# Mutating a nanobody against a CENP-V/GFA domain protein

The starting nanobody covers a largely hydrophobic surface of a CENP-V/GFA domain-containing protein from leotiomyceta. CDR3 lies against aromatic, aliphatic and cysteine side chains, while CDR1 meets a stretch near the target's N-terminus. Nothing here is measured: both structures and outcomes are computed predictions.

Target: MNAFSLQRLSVSPTVKRPSNPKQGPCENQYYSNINMFPPTPTGESSSHSGNCHCGAVRFSFTLSPPLHEYPTNTCNCSICTKSGYLLVYPFTKDFTIEKGEDVLKDYRFAKRTVRHQFCGECGSSCFIRPPQEGLEGFPPITAVNDFDVEKLILNKVDGRSWAPEYKV

Starting nanobody: QVQLVESGGGLVQPGGSLRLSCAASGSTLSFIILGWYRQAPGEQRESVASMLGDDTTKYADSVKGRFTISRDNAKNTVALQMNSLKPEDTAVYYCHAIQLFVLFFGEYWGQGTQVTVSS

Folding the sequences together gives this model.
Amino acid sequence: MNAFSLQRLSVSPTVKRPSNPKQGPCENQYYSNINMFPPTPTGESSSHSGNCHCGAVRFSFTLSPPLHEYPTNTCNCSICTKSGYLLVYPFTKDFTIEKGEDVLKDYRFAKRTVRHQFCGECGSSCFIRPPQEGLEGFPPITAVNDFDVEKLILNKVDGRSWAPEYKV
Amino acid sequence: QVQLVESGGGLVQPGGSLRLSCAASGSTLSFIILGWYRQAPGEQRESVASMLGDDTTKYADSVKGRFTISRDNAKNTVALQMNSLKPEDTAVYYCHAIQLFVLFFGEYWGQGTQVTVSS
Repeated sequence: MNAFSLQRLSVSPTVKRPSNPKQGPCENQYYSNINMFPPTPTGESSSHSGNCHCGAVRFSFTLSPPLHEYPTNTCNCSICTKSGYLLVYPFTKDFTIEKGEDVLKDYRFAKRTVRHQFCGECGSSCFIRPPQEGLEGFPPITAVNDFDVEKLILNKVDGRSWAPEYKV
Repeated sequence: QVQLVESGGGLVQPGGSLRLSCAASGSTLSFIILGWYRQAPGEQRESVASMLGDDTTKYADSVKGRFTISRDNAKNTVALQMNSLKPEDTAVYYCHAIQLFVLFFGEYWGQGTQVTVSS
């Protein structure tokens, strides 16, 4: 028992990764301590531009923390899965539509308070508009120019468990 | 589930000060909007002060310079410091919170606390 009282924490200099630490069937791999959405701004930021596939809708935004440090949401709920959403959450002051606001169309479902906006010409998802002022334009990463999906920090979220499943 | 509980209301003389506090319980998710609304008898509920996740604040013109919203994330509380109170500030004050979980918005209201400004 006396050796346990040493409060010894040792870090092996030779760290071996488990060969398949998450090997198995699809489990609910979600992060339970998602405490800040949008993430708390830092002193550093990155600026981005985006557009729908046809270019009729164009927008810009700034993220803090920068995109390469930004926890991008990925979610297993039906709309996120069907739309391929990987989301960032710029604040209204950091988000601007440069072109094509008149081309956007809305999709709403369930409570119908959230507006899923897409380009009326090409169908590309562009923004998700919350019902509350101050939060504007949640662009999926696929609408953002010059990103590398393999370098994103993905925050996996179990959206199926958060609210009743939406069925048609 | 999520509960918002206000405290700190009461009777105060004109020119006095009160500090309202709101404690949130029942969720581990952060609130992206925290705020205070008020409602006087026969009036519509109006926004008094709000704070976003980036600490951006908004105030009603009638309270700007006199009221200050603040939060303590460690205690999961939001406060409203009310200085230079006037009889027109008499109302029930409600704590208000919005959660964002991916695409889902939860809106929550406290039960209210009475503030009365009178001589």

Numbering is sequential along each chain, not by an antibody scheme. Every mutation is in the binder, and each mutant is compared with the parent sequence, meaning the best design so far.

## 1. p.Ser30Tyr + p.Glu107Leu

Once p.Ser30Tyr + p.Glu107Leu is in the sequence, predicted affinity is lower. In the parent, Ser30 hydrogen-bonds to the backbone of target Asn35 and touches Met36, while Glu107 has no consistent contact. Tyrosine may crowd that spot, but the mutant cannot be placed reliably and neither mutation is isolated.

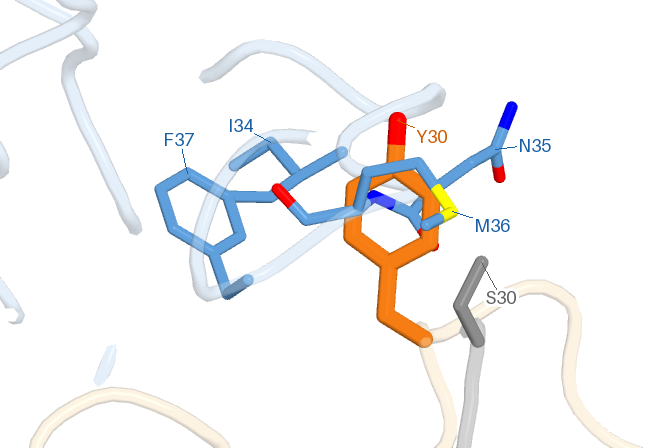
p.Ser30Tyr overlaid on the parent's pose near target Asn35 and Met36, with the old side chain gray, the new one orange and target residues blue. The close-ups each come from a single predicted structure, whose polar contacts are dashed; only those that persist from model to model count as bonds in the text.

## 2. p.Val102Ala + p.Leu103Val

If the binder takes on p.Val102Ala + p.Leu103Val, its predicted engagement is enhanced. Ala102 keeps target Cys75 and the backbone hydrogen bond to Tyr89 but gives up Val157. Val103 retains target Cys80, Tyr85, Leu87 and Ile128 and adds His116. Smaller side chains may seat CDR3 better, even though CDR2 loses contacts, including a salt bridge. Both mutations carry forward.

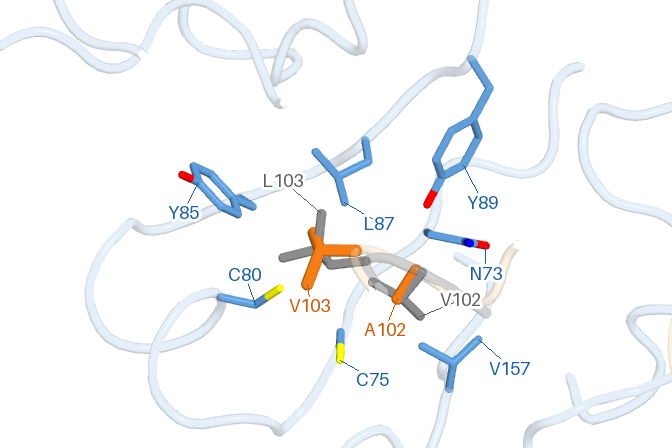
p.Val102Ala and p.Leu103Val with target Cys75, Cys80, Tyr85 and Tyr89.

## 3. p.Gly53Gln

The predicted outcome for p.Gly53Gln, against the new parent, is a wash. Gly53 in CDR2 only grazes target Phe91. Glutamine rests against Phe91 and Pro38 and hydrogen-bonds to the Pro38 backbone, but the binder shifts and the additions bring no net benefit.

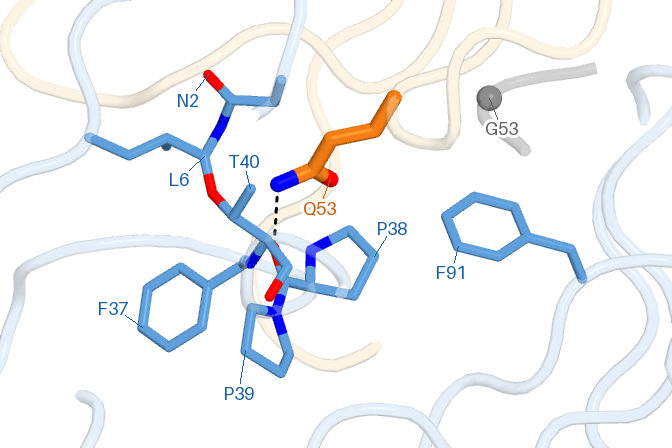
p.Gly53Gln with target Pro38 and Phe91.

## 4. p.Ile32Leu

Checked in silico, p.Ile32Leu looks like a wash. This CDR1 residue keeps target Pro38 and picks up Phe138 as the pose moves. Either hydrophobic isomer seems acceptable in this parent, which stays unchanged.

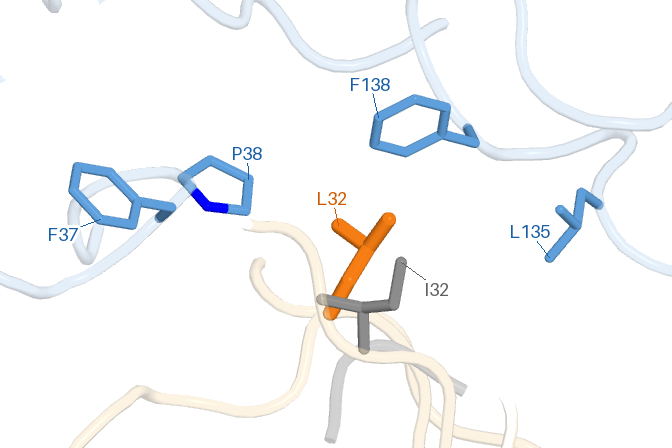
p.Ile32Leu with target Pro38 and Phe138.

## 5. p.Leu29Lys + p.Phe105His

In the p.Leu29Lys + p.Phe105His variant, the modelled interaction is weakened. Position 29 trades a glancing contact with target Ile34 for equally faint ones with Asn35 and Phe37. Phe105 lies against target Val114, Pro130, Pro131 and Phe138, whereas the smaller, more polar histidine keeps only Pro131. Lost hydrophobic packing is a plausible cause, though lysine may contribute.

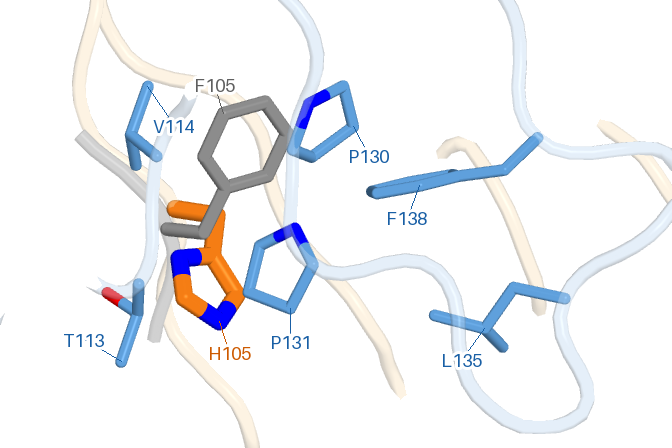
p.Phe105His with target Val114, Pro130, Pro131 and Phe138.

## 6. p.Gly53Trp

The p.Gly53Trp mutant is classed as affinity-neutral in the prediction. Tryptophan reaches target Pro38, Phe91 and Pro139, but binder Leu100 loses target Phe138. As with glutamine, there appears to be room here without any reward for filling it.

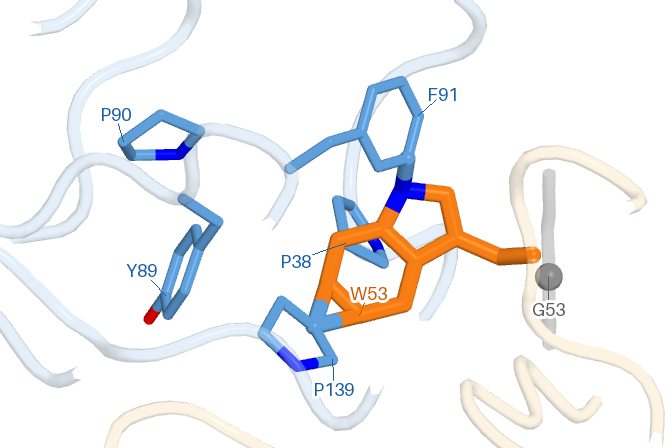
p.Gly53Trp with target Pro38, Phe91 and Pro139.

## 7. p.Ala102Thr

With p.Ala102Thr in the sequence, expected affinity is about the same. Threonine, branched like the original valine, regains target Val157 in a shifted pose and keeps Cys75 and the Tyr89 hydrogen bond. That bond uses the binder's backbone, which may explain the tolerance. Alanine stays.

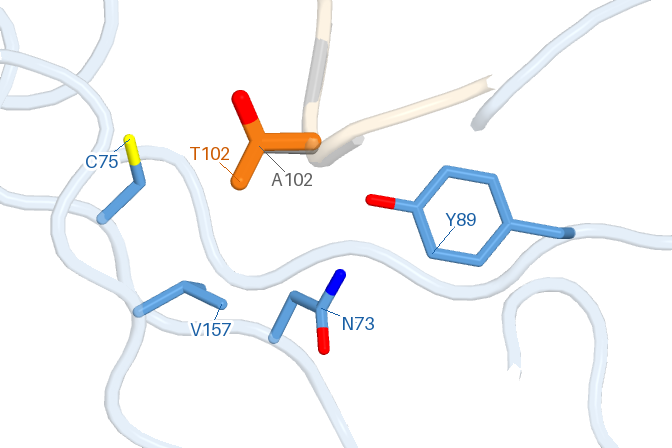
p.Ala102Thr with target Cys75, Tyr89 and Val157.

## 8. p.Ser27Leu + p.Ile33Ala

If the binder takes on p.Ser27Leu + p.Ile33Ala, its predicted engagement is preserved. Both mutations are in CDR1, where position 27 has no lasting contact either way. Position 33 swaps target Leu135 for Phe138, which binder Leu100 loses as the pose adjusts. The exchanges seem to cancel, and neither mutation is kept.

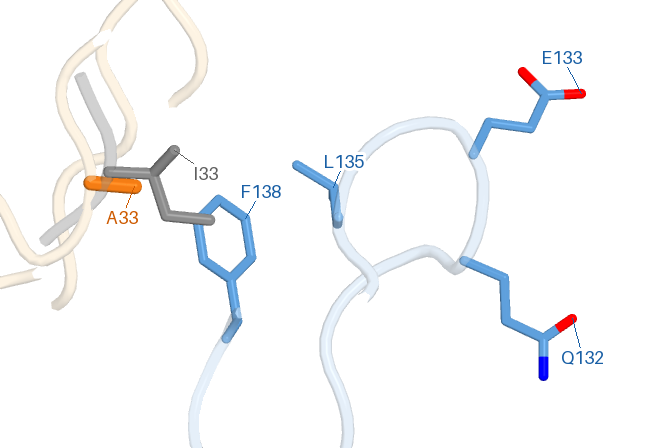
p.Ile33Ala with target Leu135 and Phe138.

## 9. p.Ile33Glu

The predicted outcome for p.Ile33Glu, relative to the parent, is a large gain. Glutamate gives up isoleucine's packing on target Leu135 and merely brushes Met36, so its own contacts don't explain the result. The pose changes, however: binder Leu29 forms backbone-to-backbone hydrogen bonds with target Tyr31 and Asn35, and binder Ser30 meets Tyr31.

The charged residue may favor this CDR1 arrangement. Simply removing isoleucine seems insufficient, since the alanine-containing mutant brings no gain. Glu33 joins the parent sequence.

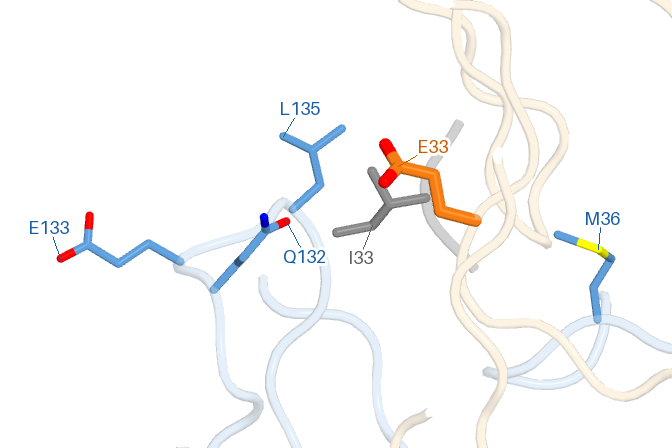
p.Ile33Glu with target Met36 and Leu135.

## 10. p.Ser30Arg + p.Leu100Trp

Checked in silico, p.Ser30Arg + p.Leu100Trp looks like a downgrade. Arg30 leaves target Tyr31 and Phe37 to hydrogen-bond with the Pro38 backbone. Leu100 sits among target Phe37, Tyr89 and Phe138, whereas tryptophan keeps only Phe138 of these and spreads toward Val114, Ile128 and Pro130. The binder moves and Leu29 loses its backbone bonds, which the new contacts apparently cannot repay.

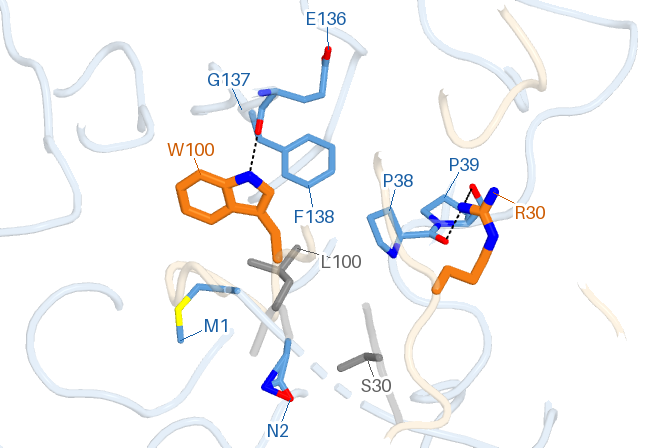
p.Ser30Arg and p.Leu100Trp with target Pro38, Glu136 and Phe138.

## 11. p.Gln99Ser + p.Phe104His

In the p.Gln99Ser + p.Phe104His variant, the modelled interaction is greatly weakened. Ser99 hardly reaches target Trp162, which glutamine lies against. His104 keeps target Cys77 and Trp162 but loses Gly159. Thinner coverage of Trp162 may matter, though the mutations cannot be separated and binder Leu29 again loses its backbone bonds.

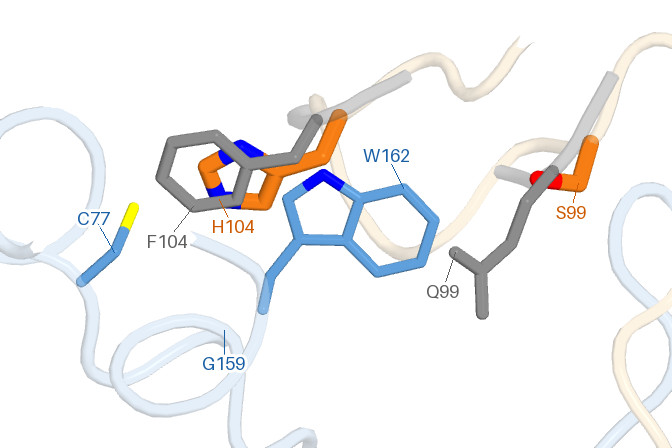
p.Gln99Ser and p.Phe104His with target Cys77, Gly159 and Trp162.

## 12. p.Leu29His

The p.Leu29His mutant is classed as strongly affinity-reducing in the prediction. Leucine touches target Asn33 and pairs its backbone with Tyr31 and Asn35, while histidine only skims Asn35. Binder framework residue Asn73 also loses its backbone bond to target Ile34. The side chain probably helps position this backbone, and a polar ring seems a poor substitute.

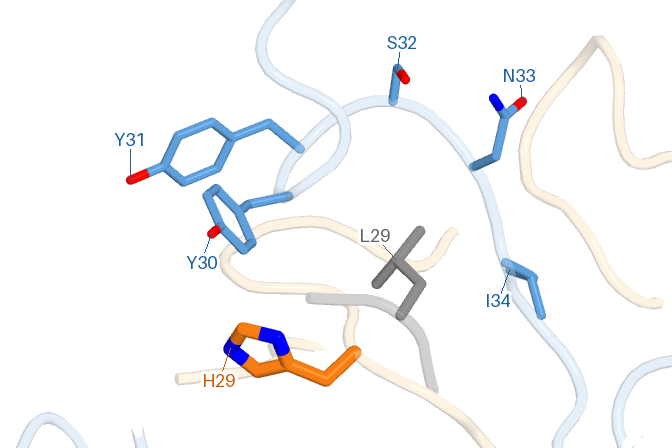
p.Leu29His with target Tyr31, Asn33 and Ile34.

## 13. p.Leu100Trp

Once p.Leu100Trp is in the sequence alone, predicted affinity is much lower. Tryptophan keeps target Tyr89 but exchanges Phe37 and Phe138 for Arg129, Pro130 and Pro139. Binder Leu29 loses its backbone bonds too. Both Trp100 mutants suggest that the ring is too bulky to preserve the parent's pose.

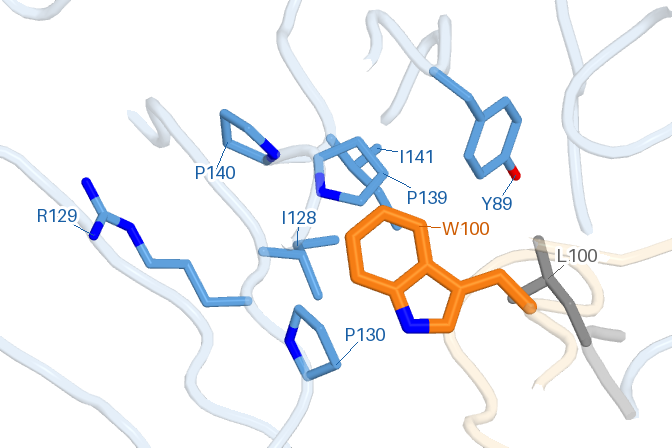
p.Leu100Trp with target Tyr89, Arg129, Pro130 and Pro139.

## 14. p.Ile32Leu + p.Phe101Ile

If the binder takes on p.Ile32Leu + p.Phe101Ile, its predicted engagement is severely impaired. Phe101 spans target Val157, Asp158 and Trp162, while isoleucine, lacking the broad ring, holds only Trp162. Position 32 moves from light contact with target Met36 and Phe37 onto Pro38 and Phe138, and binder Leu29's backbone pairing disappears. Either mutation could be responsible.

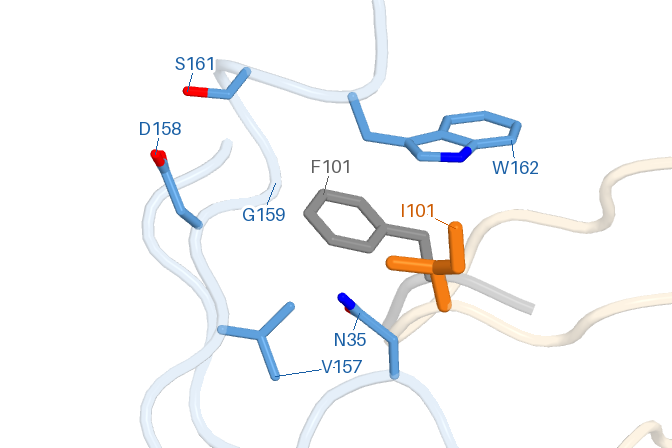
p.Phe101Ile with target Val157, Asp158 and Trp162.

## 15. p.Ile32Leu + p.Thr56Tyr

The predicted outcome for p.Ile32Leu + p.Thr56Tyr is a large loss against the parent. Position 56 in CDR2 has no persistent contact before or after. Leu32 settles on target Pro38, Leu135 and Phe138, and binder Leu29 again comes unpaired. Although neutral earlier, leucine may conflict with the pose that accompanies Glu33; it is not tested alone in this background.

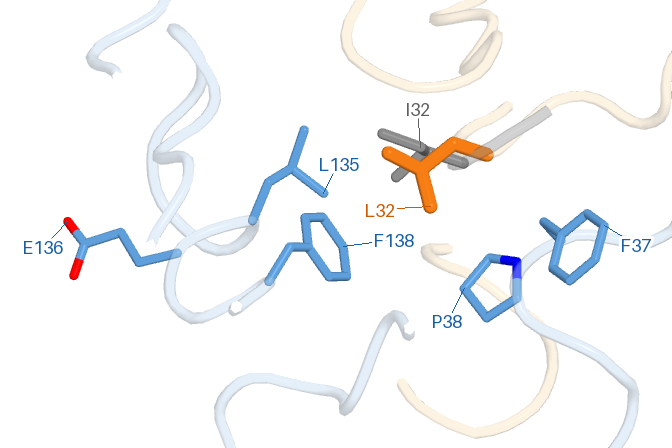
p.Ile32Leu with target Pro38, Leu135 and Phe138.

## What this target wants from a binder

The best design is mutant 9, carrying p.Ile33Glu + p.Val102Ala + p.Leu103Val. It is predicted to bind far better than the start, with moderate confidence in the modelled interface.

Final sequence: QVQLVESGGGLVQPGGSLRLSCAASGSTLSFIELGWYRQAPGEQRESVASMLGDDTTKYADSVKGRFTISRDNAKNTVALQMNSLKPEDTAVYYCHAIQLFAVFFGEYWGQGTQVTVSS

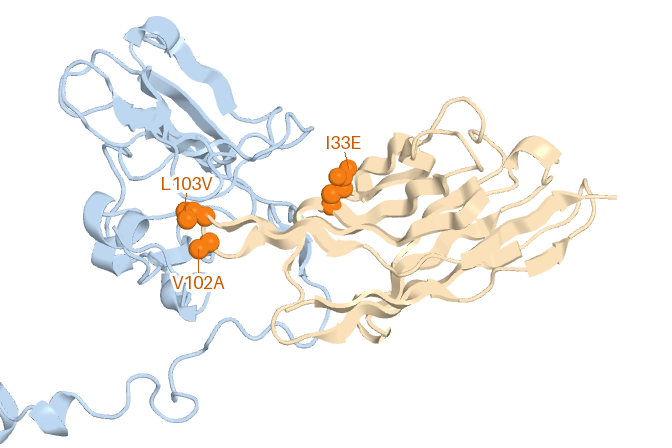
The final complex, with the target pale blue, the binder pale orange and side chains that differ from the start as orange spheres.

The predictions favor a hydrophobic CDR3 with carefully sized side chains. Binder Leu100 fits among target Phe37, Tyr89 and Phe138. Position 102 suits a small residue, alanine or threonine, with its backbone bonded to target Tyr89, and Val103 fits against target Cys80, Tyr85, His116 and Ile128. Binder Phe101 and Phe104 cover target Trp162, and binder Phe105 covers target Pro130 and Pro131. Every mutant replacing one of these phenylalanines fares worse, though always alongside another mutation.

They also favor backbone pairing with the target stretch from Tyr31 to Phe37, through binder Leu29, Phe31 and framework Asn73. Keep leucine at 29 and glutamate at 33, and probably Ser30 and Ile32. Avoid histidine at 29 and tryptophan at 100, and expect little from enlarging Gly53. Extra contacts do not compensate in any mutant that loses Leu29's backbone pairing.